Student: The target is an AMP-binding enzyme C-terminal domain-containing protein.

Target sequence: MEGESKLLLFVVLKQGVFLDSTLVERIKQKVSSELSPRFVPDEVYQVEEIPKTLNGKKLEVPVKRILMGTPLEKAVNIGAVSNPSSLNFFIELAKKRVKSS

Starting nanobody, numbered sequentially along the chain: QVKLEESGGGLVQAGGSLRLSCAASGRTFDLHAMGWFRQTPGKERELVAAIYPFSDSAHYADSVKGRFTISRDNAKSTVYLQMNSLKPEDTAVYYCAAFEPRPNKDYWGPGTQVTVSS

Backbone model:
Amino acid sequence: MEGESKLLLFVVLKQGVFLDSTLVERIKQKVSSELSPRFVPDEVYQVEEIPKTLNGKKLEVPVKRILMGTPLEKAVNIGAVSNPSSLNFFIELAKKRVKSS
Amino acid sequence: QVKLEESGGGLVQAGGSLRLSCAASGRTFDLHAMGWFRQTPGKERELVAAIYPFSDSAHYADSVKGRFTISRDNAKSTVYLQMNSLKPEDTAVYYCAAFEPRPNKDYWGPGTQVTVSS
């Protein structure tokens, strides 16, 4: 919230491709030029997969709530998630963000 | 800041085995994607194996599938590469790498020589 207005980008990359510093810079440059400098993410994370509903829709709002510290059972209906193991990265990231702030 | 240090390289006969270790110092280990790369003189580094945080998933180059196994021990901040059925073609300097997400920064170890004699 206050002092935590950071824009985070989560990317899924082809197997064998790593999110190294060169690729992060290329992503930031592309976002800046194709959208706007104000949409350039503050942090970019590589994840194995994006959490999705059973219909394949990305779970953007629930992930944001998890990252903000909302307990998992209040942030998302696990039974409606097609790939529940994908949430583990965000749960662990949320723990580290809360401790750091 | 993360520092990586490889160990376990050396000379081995074809068909033999080696286990490489990559010790990480620092407190950001568990969010890193980590991997093993190798390089022979005059060629670019090539990915050998990779492991993702909080996942059972590992990726292997086709040339090492079935022979090499990557693993991670988060309690020891160490990544391992078990290399079995080694071939002379596996001779290279093996590097451990970690790709830190915050800040986005790449860490490389100094490398360890693996030499497989026929």

Tutor: All structures and binding effects here are computed predictions, and none has been measured.

Student: What does D106H do in the binder's CDR3?

Tutor: The modelled interface deteriorates. D106 hydrogen-bonds to target S21, including its backbone, despite lying near the like-charged target D20. With histidine, no reliable pose emerges, so those bonds may outweigh the repulsion.

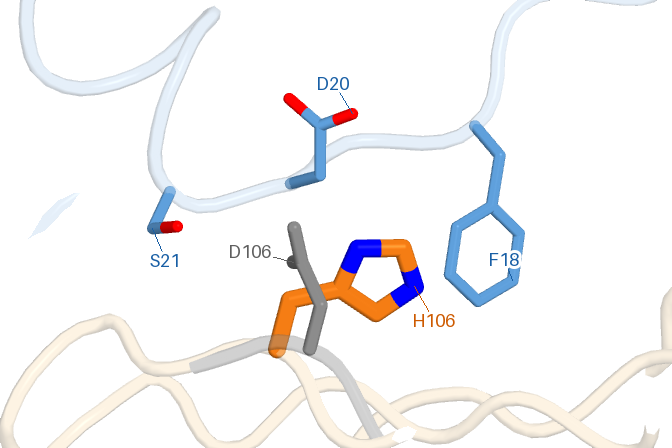
D106H near target F18, D20 and S21, with the old side chain gray, the new one orange and target residues blue. Throughout, dashed lines are the polar contacts of just the one model drawn; the description keeps to bonds found in a majority of the models.

Student: And A58T, in CDR2?

Tutor: The modelled interface holds level. Neither residue touches the target consistently. Some contacts elsewhere drop out, including binder H59's hydrogen bond to target Q15, at no evident cost.

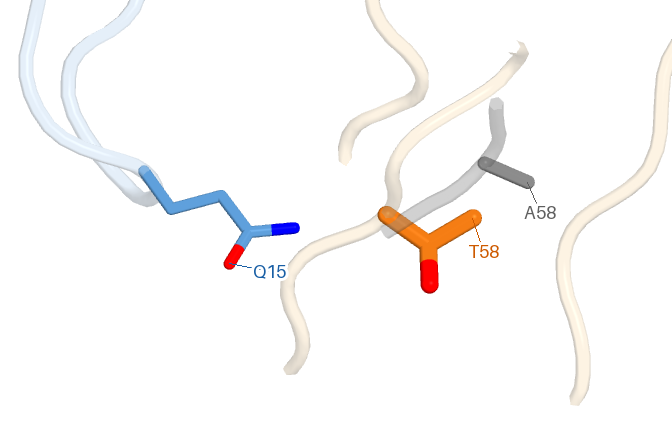
A58T with target Q15.

Student: What about D106R?

Tutor: The modelled interface deteriorates, and the pose is again uncertain. Arginine could in principle attract target D20, but that apparently cannot replace aspartate's bonds to target S21.

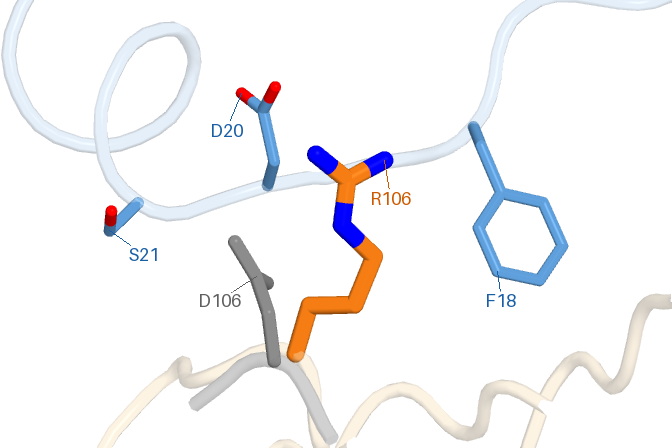
D106R with target F18, D20 and S21.

Student: How does S57T fare in CDR2?

Tutor: It leaves the modelled interface about the same. Threonine retains a hydroxyl and the hydrogen bond to target E48, and adds packing there. Binder H59 loses its bond to target Q15.

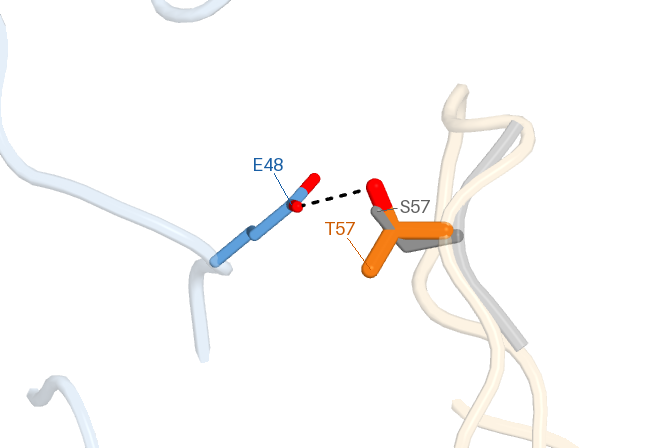
S57T with target E48.

Student: And L31M, in CDR1?

Tutor: There is no real change in the modelled interface. Leucine rests against F89 and K96 on a target helix. Flexible methionine also reaches target L93, without a clear benefit.

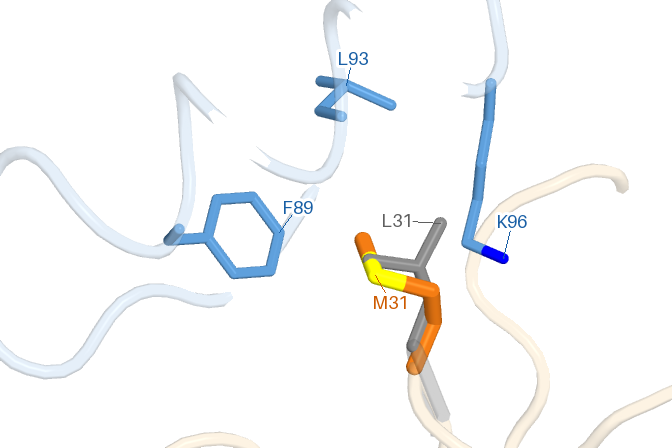
L31M with target F89, L93 and K96.

Student: What happens with N104M in CDR3?

Tutor: The modelled interface stays comparable. Asparagine touches target V24 and hydrogen-bonds to the backbone of target V44. Methionine gives up that bond and lies against target S21 and V24, so packing may compensate.

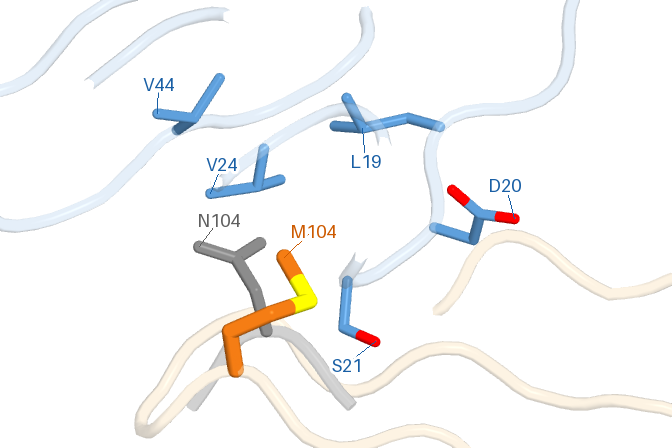
N104M with target L19, D20, S21, V24 and V44.

Student: And L31F?

Tutor: This mutant's modelled interface matches the baseline's. The ring keeps target K96 and exchanges F89 for E92 and L93. The position seems to accept varied hydrophobic shapes.

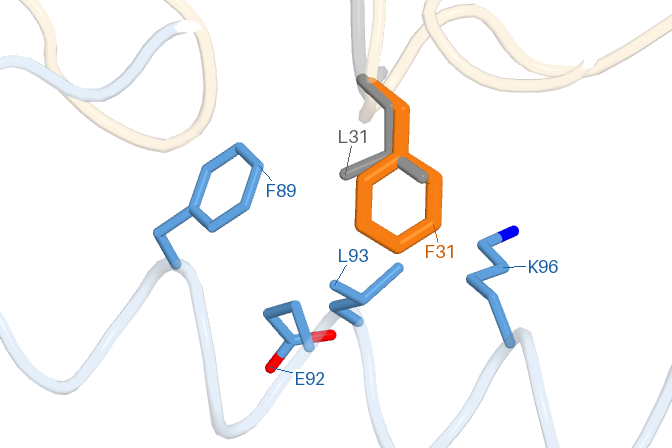
L31F with target F89, E92, L93 and K96.

Student: What does F54L do in CDR2?

Tutor: The modelled interface is essentially unchanged. Leucine meets target F89 and E92 just as phenylalanine does, suggesting that the ring is dispensable.

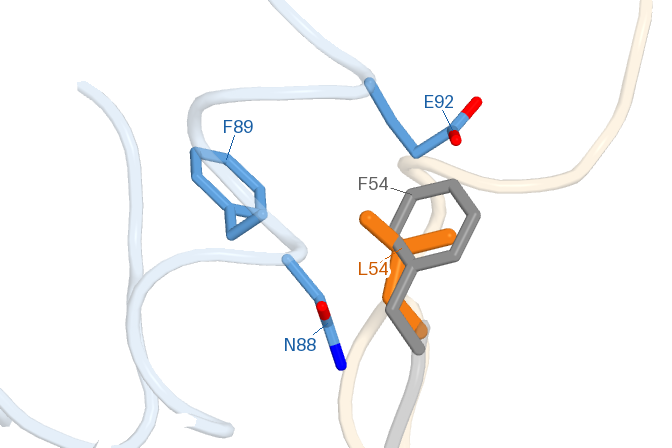
F54L with target N88, F89 and E92.

Student: How about D30A, in CDR1?

Tutor: The modelled interface holds steady. Aspartate forms a salt bridge with target K96, while alanine has no lasting contact. That bridge seems to contribute little, as is common for charge pairs exposed to water.

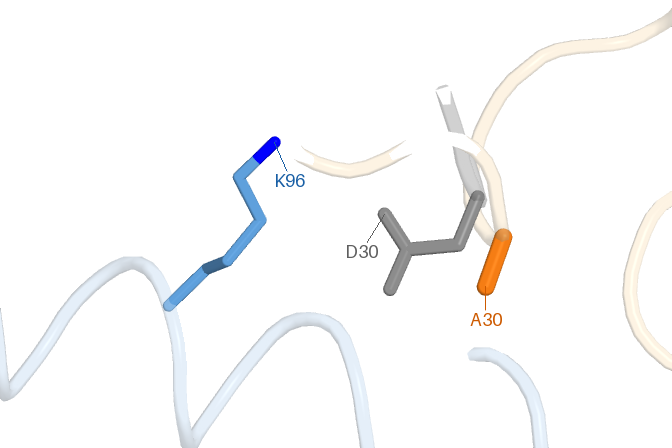
D30A with target K96.

Student: And D30S?

Tutor: Again the modelled interface is about level. Serine only grazes target K96 in place of the bridge, while binder Y52 gains a hydrogen bond to the backbone of target V17. The starting design remains the baseline.

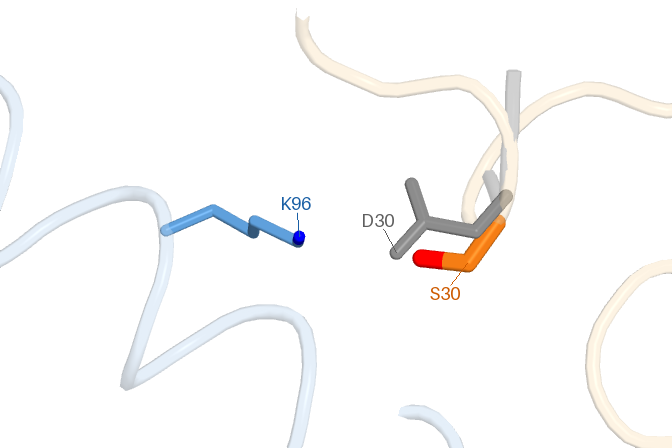
D30S with target K96.

Student: What about G35D, at the end of CDR1?

Tutor: The modelled interface deteriorates. Glycine just brushes target F18, and the mutant has no dependable pose. Binder F37, L47 and A50 surround that ring, so aspartate plausibly forces bulk and charge into a hydrophobic pocket.

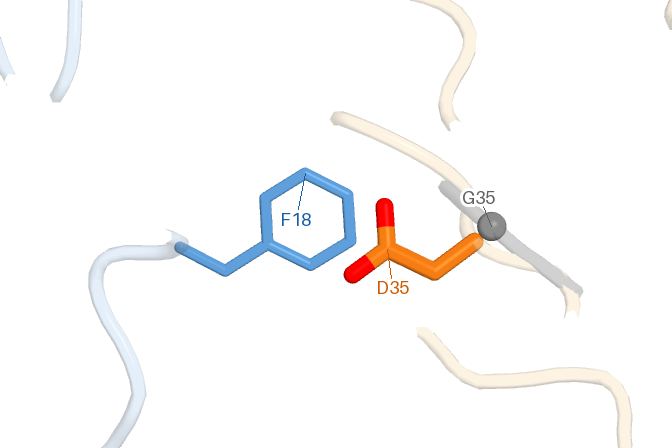
G35D laid onto the earlier design's pose, with target F18.

Student: How does P101S fare in CDR3?

Tutor: It makes little difference to the modelled interface. Serine sits against Y45 on a target strand, as proline does, so proline's rigidity seems unnecessary.

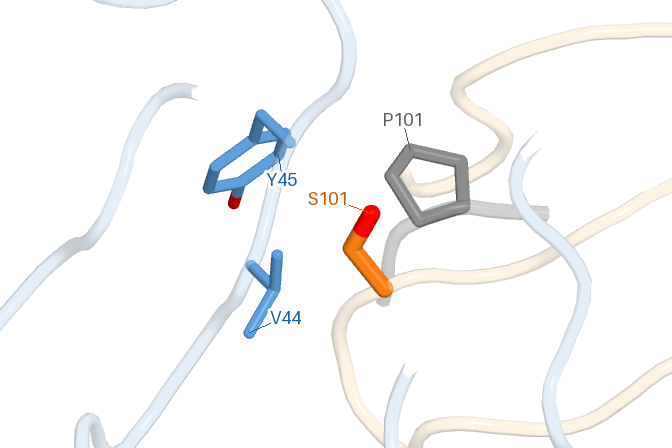
P101S with target V44 and Y45.

Student: And D106G?

Tutor: The modelled interface deteriorates, with no trustworthy pose. Glycine has neither bulk nor charge, so crowding cannot explain all the results here. What histidine, arginine and glycine share is the loss of the carboxylate, which probably anchors the loop at target S21.

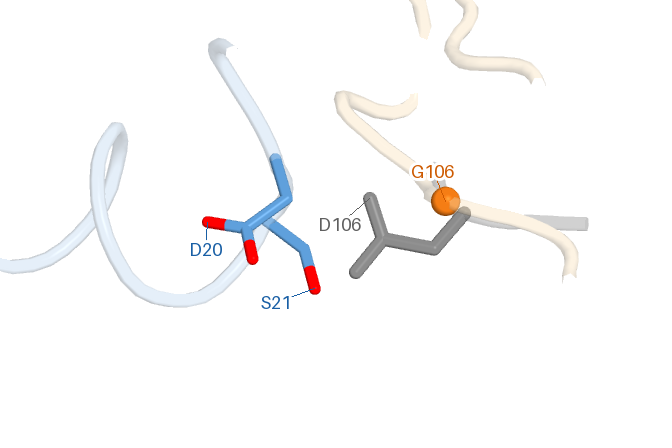
D106G with target D20 and S21.

Student: What does P53Q do in CDR2?

Tutor: Overall the modelled interface is unchanged. Proline leans on target F89, whereas glutamine only skims target K96. Binder H32 and Y52 gain hydrogen bonds to target Q46, perhaps offsetting the hold that binder D30 and L31 lose on K96.

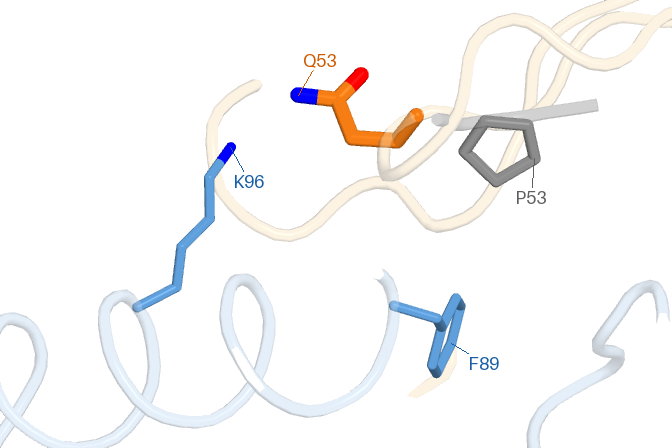
P53Q with target F89 and K96.

Student: And F99Y, in CDR3?

Tutor: The modelled interface improves, and this mutant becomes the baseline. Phenylalanine contacts target F18 and D20, while tyrosine lies along L19, D20, S21 and V24. The hydroxyl has no evident hydrogen bond, so the gain may come from broader packing. CDR1 also rearranges, with binder F29 taking over target K96 from D30 and L31.

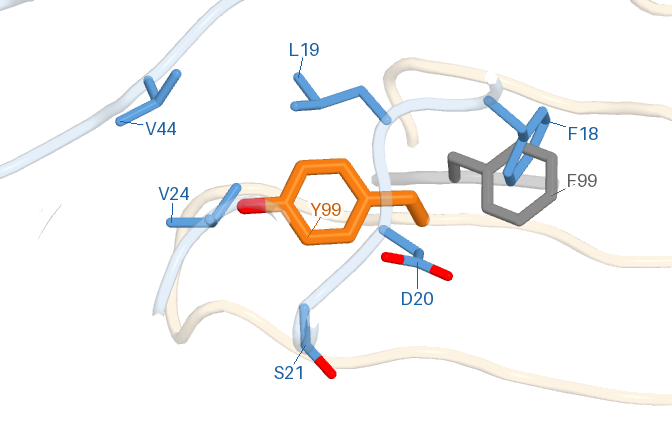
F99Y with target F18, L19, D20, S21, V24 and V44.

Student: What happens when P53I is added?

Tutor: The modelled interface improves, so I53 is carried forward with Y99. Proline's contact with target F89 goes, and isoleucine makes no stable contact of its own. Instead, binder Y52 gains hydrogen bonds to the backbone of target V17 and L19, and binder L47 reaches V17. The effect looks indirect, perhaps through loop shape. Removing proline may not suffice, since glutamine brings no gain on the starting design.

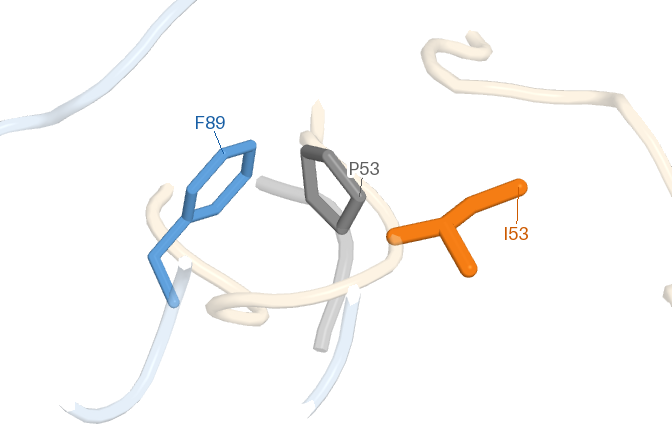
P53I with target F89.

Student: How about A33H, in CDR1?

Tutor: Here the modelled interface deteriorates. Alanine touches target F18, and histidine adds packing and a hydrogen bond to the backbone of target L19. However, binder Y52 loses its own bond to L19, L47 leaves target V17, and H59 loses a bond to target E48. The larger residue seems to displace useful neighbours, so alanine stays.

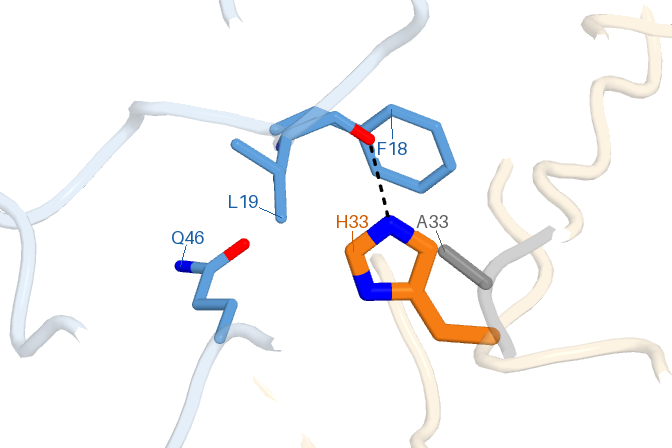
A33H with target F18, L19 and Q46.

Student: And Y99V?

Tutor: The modelled interface deteriorates sharply. In the current baseline, tyrosine spans target F18 through S21, plus V24. Valine reaches only F18, and binder N104 loses a hydrogen bond to target E25. It is probably too short to cover this surface, and tyrosine is kept.

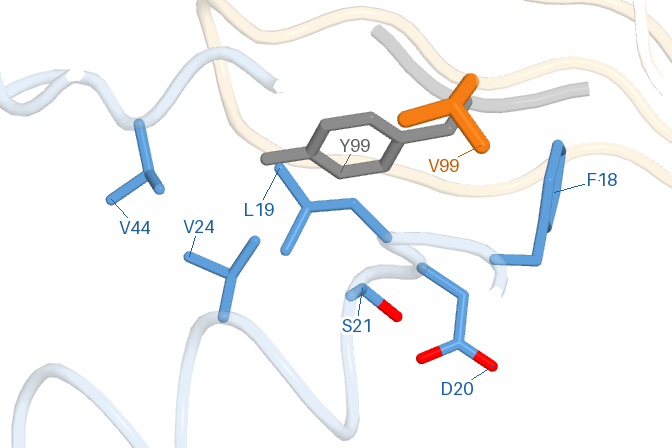
Y99V with target F18, L19, D20, S21, V24 and V44.

Student: What does F54E do?

Tutor: The modelled interface improves greatly, making this the baseline. Phenylalanine at this stage lies against target F89, L93 and K96. Glutamate contacts F89, E92 and K96 and forms a salt bridge with that lysine, whose hydrogen bond to the binder backbone moves from F29 to L31. Charge pairing is the likely benefit, since leucine changes little, albeit on the starting design. Placement seems to matter too, given that binder D30's bridge to the same lysine is expendable.

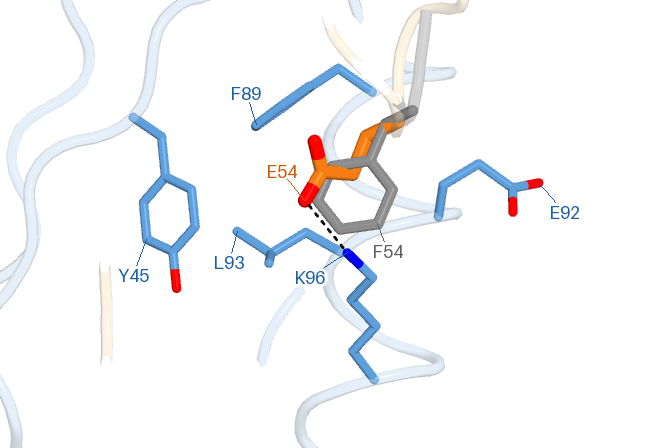
F54E with target Y45, F89, E92, L93 and K96.

Student: Which design is best overall?

Tutor: The one combining F99Y, P53I and F54E. Its modelled interface is far better than the starting one, and its pose is predicted with confidence.

Final sequence: QVKLEESGGGLVQAGGSLRLSCAASGRTFDLHAMGWFRQTPGKERELVAAIYIESDSAHYADSVKGRFTISRDNAKSTVYLQMNSLKPEDTAVYYCAAYEPRPNKDYWGPGTQVTVSS

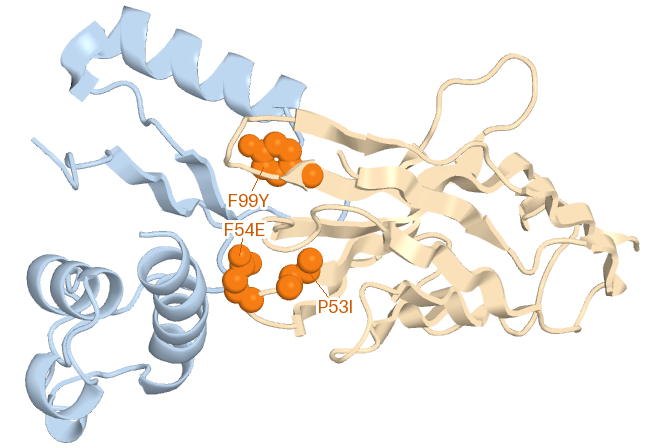
The final complex, with the target pale blue, the binder pale orange and the side chains that differ from the start as orange spheres.

Student: So what does this target want from a binder?

Tutor: The predictions favor a hydrophobic pocket for target F18, formed by binder A33, F37, L47 and A50, with positions 33 and 35 kept small. Beside it, they favor tyrosine at binder 99 to cover target F18 to S21 and V24, and aspartate at 106 to hydrogen-bond with target S21. In CDR2, they favor glutamate at 54 facing target K96, and isoleucine at 53, apparently helping Y52 bond to the target backbone. Binder positions 30, 31, 57, 58, 101 and 104 tolerate the substitutions tried on the starting design. The predictions argue against replacing D106, shortening Y99, or putting bulk or charge at binder 33 and 35, even when the new side chain adds contacts of its own.